Reading a minibinder's interface with VPS24 homolog 1

The target is vacuolar protein sorting-associated protein 24 homolog 1 from Petrosaviidae, possibly a single domain of it. Its site is a long helical surface that mixes hydrophobic, polar and charged side chains.

Target sequence: METVKSLLKPKPTPQQQLREWQRRLRNEGRNIDRQIRDVQREEKKVEKAIREAAKRNDMGSAKALAMEVVRSRKAVNRLYENKAQLNSISMHLGEIVGTNN

Starting minibinder, 93 residues: QALLFLTYATFARLIRLAREFAEDLRGLGPDELARSVEAFVQTVERDAAQAARAFPELISESSDHRVRRRFLYFADPDGRRDLFRVRLTAEEQ

Structure prediction before any mutation:
Amino acid sequence: METVKSLLKPKPTPQQQLREWQRRLRNEGRNIDRQIRDVQREEKKVEKAIREAAKRNDMGSAKALAMEVVRSRKAVNRLYENKAQLNSISMHLGEIVGTNN
Amino acid sequence: QALLFLTYATFARLIRLAREFAEDLRGLGPDELARSVEAFVQTVERDAAQAARAFPELISESSDHRVRRRFLYFADPDGRRDLFRVRLTAEEQ
Repeated sequence: METVKSLLKPKPTPQQQLREWQRRLRNEGRNIDRQIRDVQREEKKVEKAIREAAKRNDMGSAKALAMEVVRSRKAVNRLYENKAQLNSISMHLGEIVGTNN
Repeated sequence: QALLFLTYATFARLIRLAREFAEDLRGLGPDELARSVEAFVQTVERDAAQAARAFPELISESSDHRVRRRFLYFADPDGRRDLFRVRLTAEEQ
């Protein structure tokens, strides 16, 4: 058997593909956590900049920066909710993969 | 600024991943799981579009037109997937 098709590896089974997706979803959950922490770290830098602007009596800059933080916090709250939904899907996938029948 | 763009990058990556998963499930998985993933995609797209609408106000205070164009593309909910690309950093000239 010397054909190109005889050199091809078998495609993954549906269960193998679902297990790979389970791994990818778990990795994405960790990625979301890291991104939220990065955003919150940047928020602290902006909060420091707000205090510095206030110390020099630059209330226009202080207000603009404060608005940016408020909008960022709202977006982070949506990311937390999206992460919770992703986790629910990941658990559902784990039940399917773990059933083995 | 960087804070808002970092948040966008998170939404964009999540949407791309979830859409890829939904496509693969159509050939693999139970219909119930596939429907849950499709609903999740719609939820994230809706949340991202709502967040994107808040950015035009900040862009009008910023003179960086590249930021504004990326923001506007992100706010298009008609499913143009390349709109979720985010340019990071203020060092771009």

All structures and changes in binding here are computed, not measured. Each round mutates the template, the best design so far. Target residues are labelled as such; all others are the binder's.

Round 1 tries F11Y+A51M+E61W. F11, in helix 1, rests on target L79; the others lack steady contacts. Against the template, predicted binding is judged worse. Y11 still meets target L79, and M51 grazes target A75. The added hydroxyl may suit this hydrophobic spot poorly.

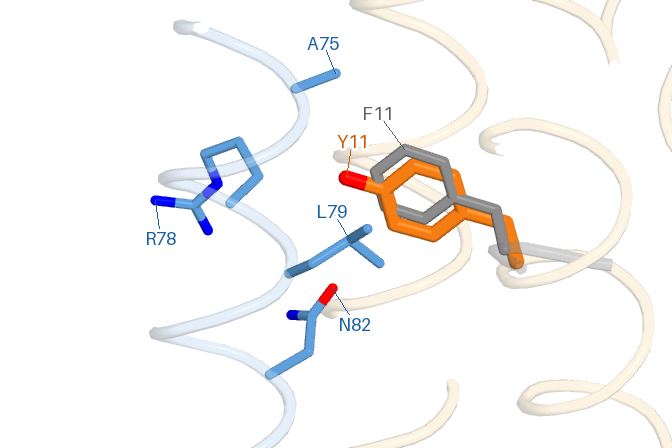
F11Y near target A75, R78, L79 and N82, with the old side chain gray, the new orange and target residues blue. Each close-up shows one of several predicted models, with close polar atoms joined by dashes; only those that persist from model to model count as bonds in the text.

Round 2 tries R13Q+D24H+L25H+V37Y. R13 forms a salt bridge with target E28, D24 hydrogen-bonds to target W21, L25 grazes target L18, and V37 meets target I89. The computed verdict is strongly detrimental. No reliable pose emerges, though lost polar pairings and tyrosine's bulk are plausible causes.

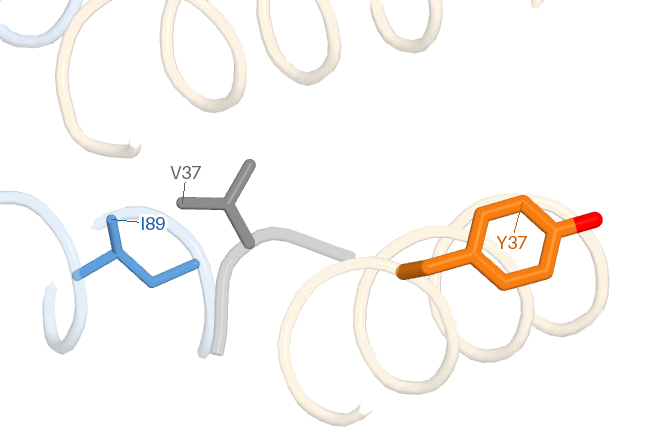
V37Y beside target I89, overlaid on the template's pose.

Round 3 tries S36Q+Y73R. S36, in helix 2, brushes target I89; Y73 has no steady contact. The modelled hold is stronger, and this becomes the template. Q36 lies against target I89 and hydrogen-bonds to target S88 and H92. Glutamine's longer reach probably helps, although R73 could contribute indirectly.

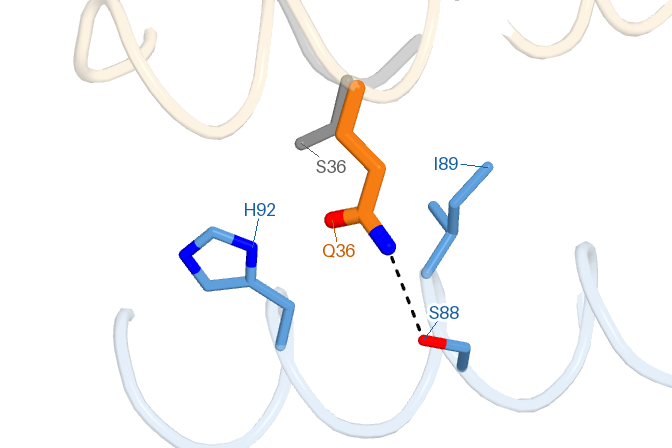
S36Q with target S88, I89 and H92.

Round 4 tries L3P+T10E+R66P. L3 sits among target V39, E42, E43, V46, E68 and S72. T10 hydrogen-bonds to target Q35 and touches target L79, while R66 is off the interface. The combination sharply weakens predicted affinity. The pose is uncertain, but a charge beside leucine could be costly, and prolines can disturb helices.

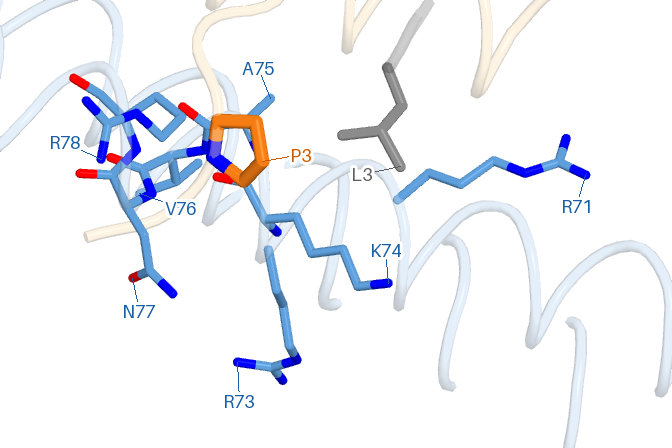
L3P overlaid on the template's pose, with target R71 and R73 through R78.

Round 5 tries L6V+L14V+F21P+L28A along helix 1. On the target, the old residues respectively cover D38 and V39; E28, I32 and N82; W21, L25 and I89; and P14, Q17 and L18. This sequence is predicted to bind far more loosely. It has no dependable pose; smaller side chains and a mid-helix proline probably undermine packing.

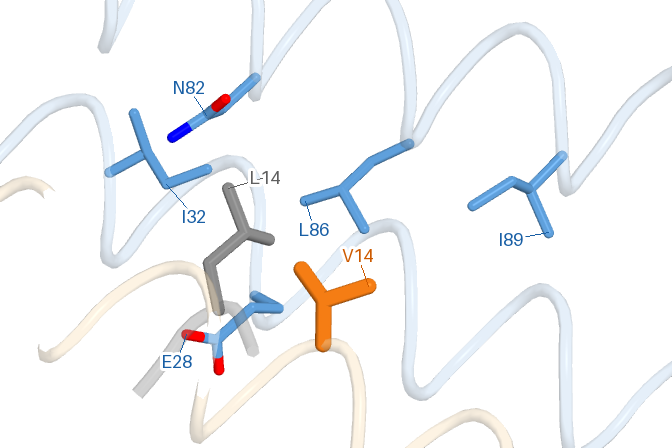
L14V with target E28, I32, N82, L86 and I89.

Round 6 tries L3I+F40Y+I59D+R73Y. L3 occupies the patch around target E42, F40 lies across target N82, Q85, L86 and I89, and the others lack steady contacts. The binder is expected to bind less tightly. I3 loses target V39, V46 and E68, while Y40 keeps its neighbours. Isoleucine's branching or a partly buried tyrosine hydroxyl may be responsible.

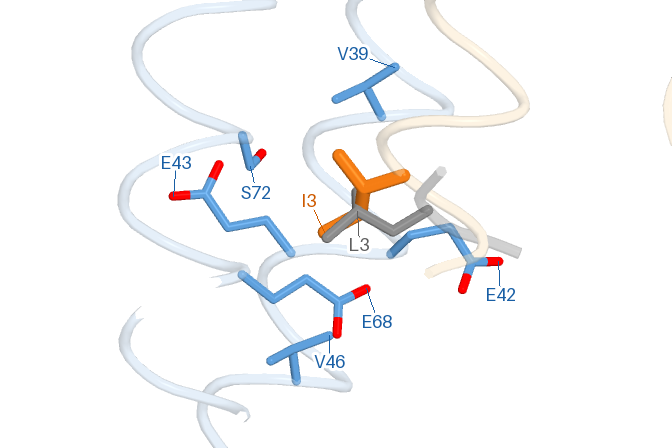
L3I with target V39, E42, E43, V46, E68 and S72.

Round 7 tries F11Y+F55I. F11 touches target A75, R78 and L79; F55, in a loop, has no steady partner. Predicted binding is judged worse than the template's. Y11 retains only target L79. This second setback with tyrosine suggests a preference for the plain ring, though neither round isolates it.

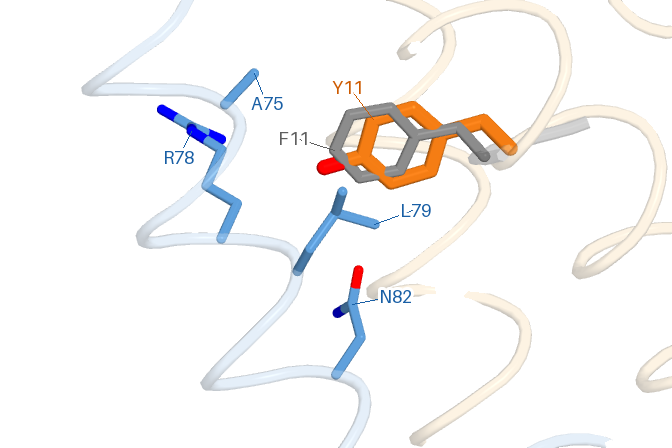
F11Y with target A75, R78, L79 and N82.

Round 8 tries Q1E+L3F+F11N+E20Y. Q1 grazes target E68, L3 and F11 fill the patches just described, and E20 touches target W21 and pairs with target R24. The predicted effect is severely detrimental. No pose is trustworthy, but removing both the ring at 11 and the charge at 20 likely costs useful contacts.

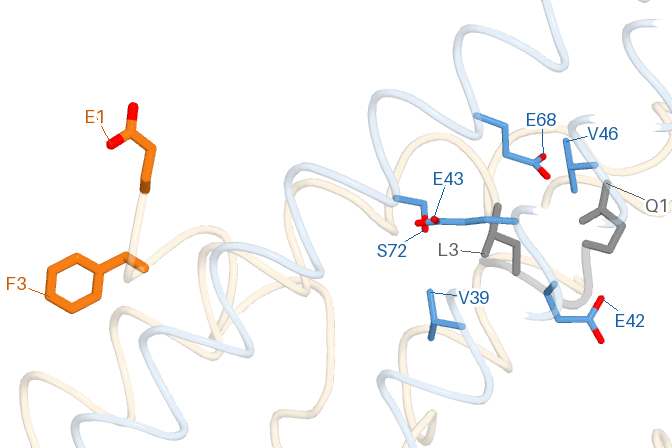
L3F and Q1E overlaid on the template's pose, near target V39, E42, E43 and E68.

Round 9 tries L6I+L14Y+E20W. L6 meets target D38 and V39, L14 sits by target I32, and E20 pairs with target R24. The computed hold is much weaker. Y14 reaches the target backbone at L79 and K83, but the salt bridge disappears, as does D24's hydrogen bond to target W21. The larger rings may displace helix 1.

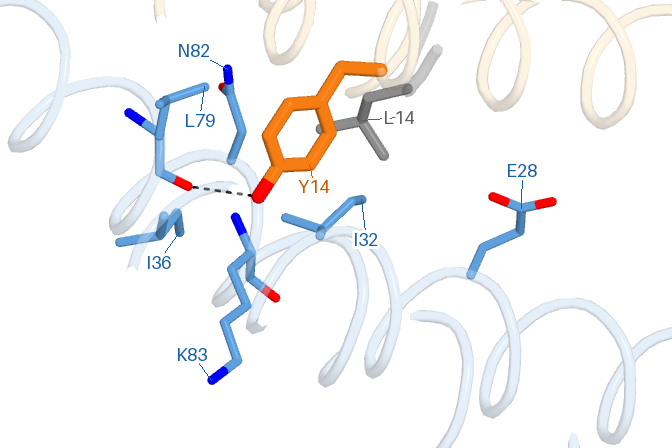
L14Y with target E28, I32, I36, L79, N82 and K83.

Round 10 tries D47E+L58G. D47, in helix 2, pairs with target R78 and hydrogen-bonds to target N82; L58 skims target E68. These mutations weaken predicted affinity. E47 keeps the salt bridge but loses the hydrogen bond, suggesting that length matters alongside charge. Glycine may also loosen helix 3.

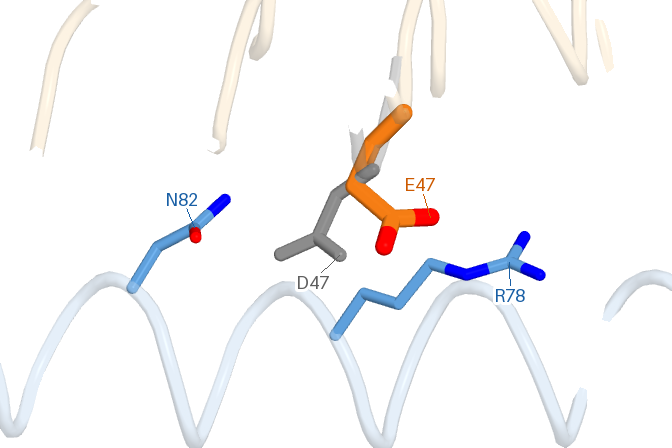
D47E with target R78 and N82.

Round 11 tries Q1H+F40Q+D47Q. Q1 brushes target E68, F40 covers the patch around target L86, and D47 pairs with target R78. The sequence is predicted to bind much more loosely. Its placement is unresolved, but glutamine supplies neither an aromatic face nor a negative charge, a likely explanation.

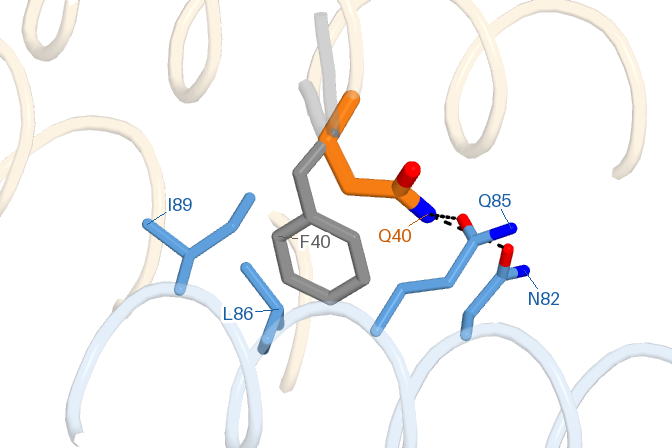
F40Q with target N82, Q85, L86 and I89.

Round 12 tries Q1R+A2K+V44H+A54Q. Q1 and V44 lightly touch target E68 and N82, while A2 and A54 rest on target E42 and R71. The binder is expected to bind far less tightly. With no credible pose, contacts cannot explain why.

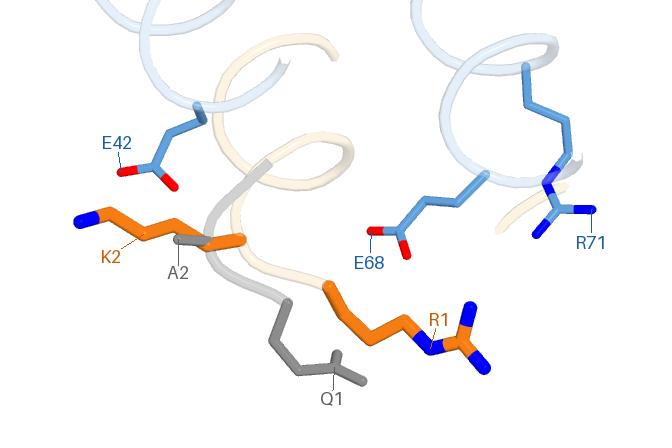
A2K and Q1R with target E42, E68 and R71.

Round 13 tries A2P+E32R. A2 meets target E42, and E32 grazes target H92. Predicted binding is judged about equivalent, so the template stays. R32 settles against target H92, while P2 eases off target E42 and F21 loses target I89. Small gains and losses may cancel.

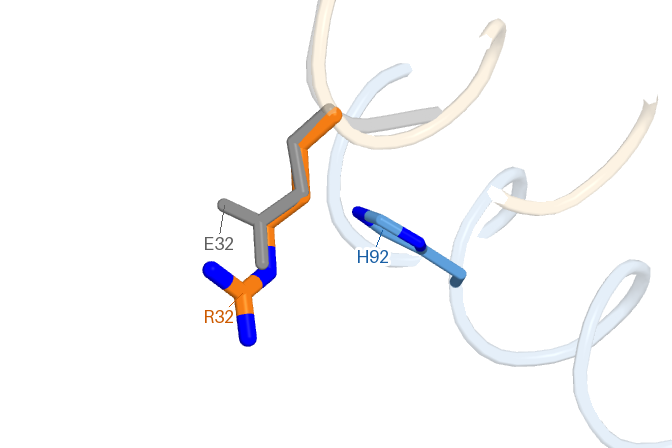
E32R with target H92.

Round 14 tries Q1K+L14N. Q1 skims target E68, and L14 nestles against target E28, I32 and N82. The computed verdict is heavily detrimental. The pose is unreliable, but polar asparagine probably cannot replace leucine against target I32; a cost from K1 remains possible.

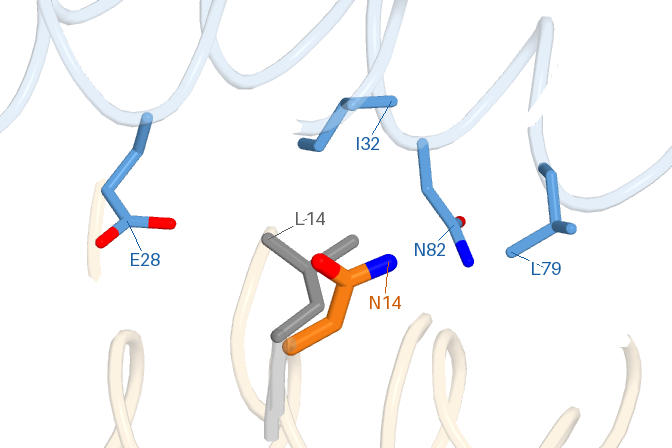
L14N with target E28, I32, L79 and N82.

Round 15 tries L17F+F21M+R66P+F71L. L17 touches target W21 and E28, F21 touches target W21, L25 and I89, and the helix 4 pair lack steady contacts. The modelled hold is stronger, and all four mutations enter the template. F17 adds target R24 and L25, while M21 keeps its predecessor's partners. Binder L25 and T43 gain target W21 and Q85, respectively. A broad ring beside flexible methionine may fill this patch better, although no mutation is isolated.

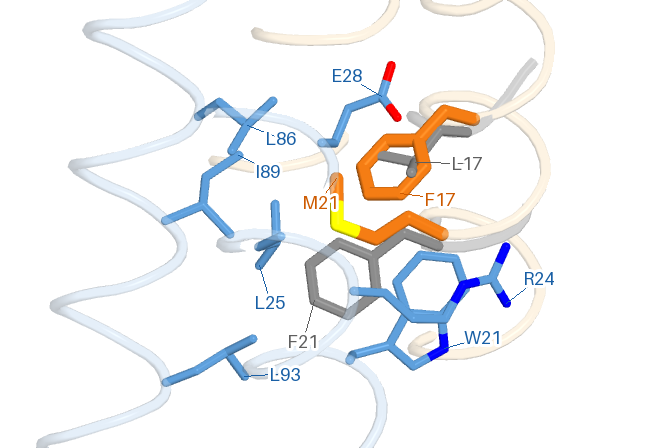
L17F and F21M with target W21, R24, L25, E28 and I89.

Round 16 tries T7F+V67A. T7 lightly meets target V39, S72 and A75; V67 is off the interface. The pair leaves predicted affinity about as is, and is not kept. F7 presses on those residues plus target V76 and L79, but F11 loses target A75. The neighbouring rings may compete for space.

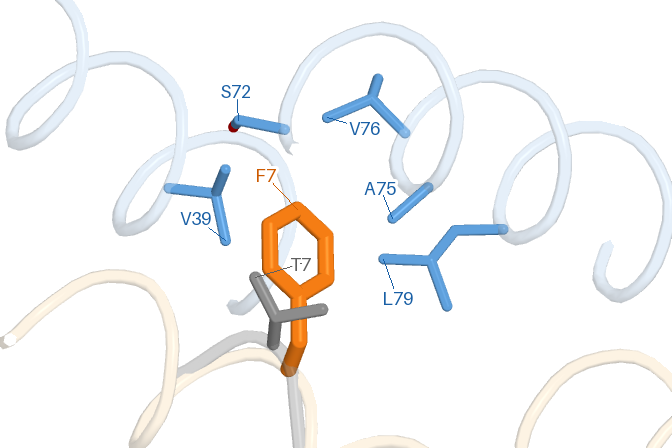
T7F with target V39, S72, A75, V76 and L79.

Round 17 tries T10R+P30H+V44D. T10 engages target Q35 and L79, loop residue P30 meets target I96, and V44 grazes target N82. The sequence is predicted to bind far more loosely. R10 and D44 form salt bridges with target D38 and R78, yet position 10 loses its hydrogen bond and its contact with target L79. The new pairs may not repay those losses or the cost of stripping water from charges.

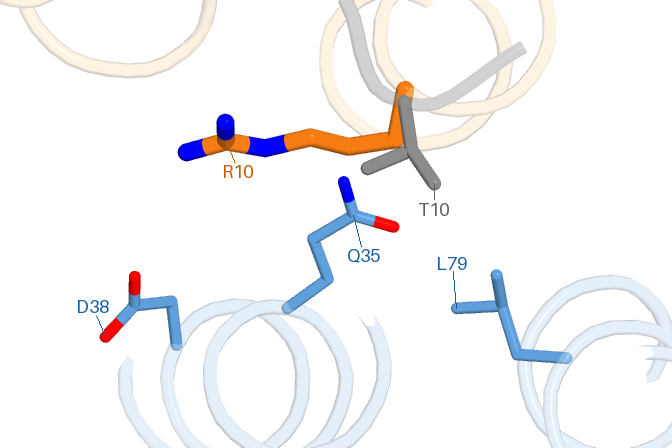
T10R with target Q35, D38 and L79.

Round 18 tries L3P+P30L+V67A. L3 touches target E42, E43, E68 and S72, P30 meets target I96, and V67 has no steady partner. The binder is expected to bind more tightly, and becomes the template. P3 keeps only target E42, but L30 spans target L18 and I96, while L4, T7 and L28 gain target R71, V39 and L18, respectively. Added hydrophobic packing plausibly helps, and proline is often tolerated in a helix's first turn. With L3P and R66P both now accepted, T10E becomes the likeliest culprit in round 4.

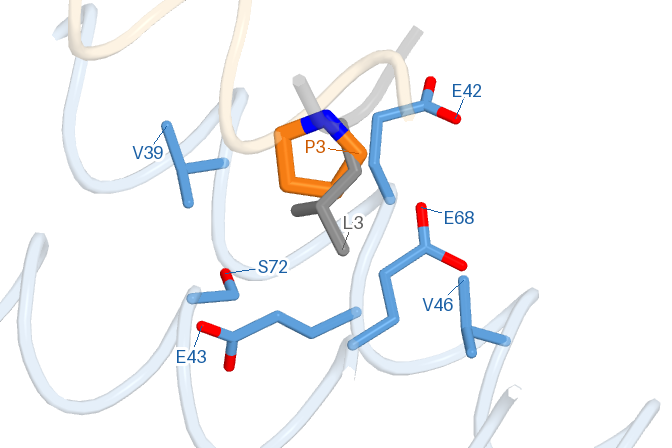
L3P with target V39, E42, E43, V46, E68 and S72.

The best design carries L3P+L17F+F21M+P30L+S36Q+R66P+V67A+F71L+Y73R. It is predicted to bind far better than the start, with a confidently modelled interface.

Final sequence: QAPLFLTYATFARLIRFAREMAEDLRGLGLDELARQVEAFVQTVERDAAQAARAFPELISESSDHPARRRLLRFADPDGRRDLFRVRLTAEEQ

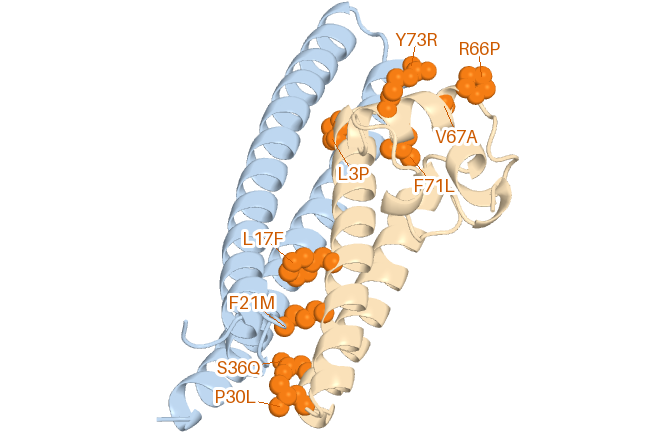
The final complex, with the target pale blue, the binder pale orange and mutated side chains as orange spheres.

The predictions favor an interface carried by helices 1 and 2, with hydrophobic side chains of fitting size: F11 on target L79, L14 on target I32, F17 and M21 around target W21 and L25, and F40 on target L86 and I89. L28, L30 and L33 cover the end formed by target L18, L93 and I96.

They also favor polar groups with suitable reach: T10 to target Q35, R13 to target E28, E20 to target R24, D24 to target W21, Q36 to target S88 and H92, and D47 to target R78 and N82.

Because the mutations come in groups, the cautions are inferences. The predictions disfavor charge at 10, added polarity at 11 or 40, smaller, bulkier or polar replacements at 14, proline in the middle of helix 1, and a longer side chain at 47. New contacts appear most useful when they leave this central packing and its hydrogen bonds intact.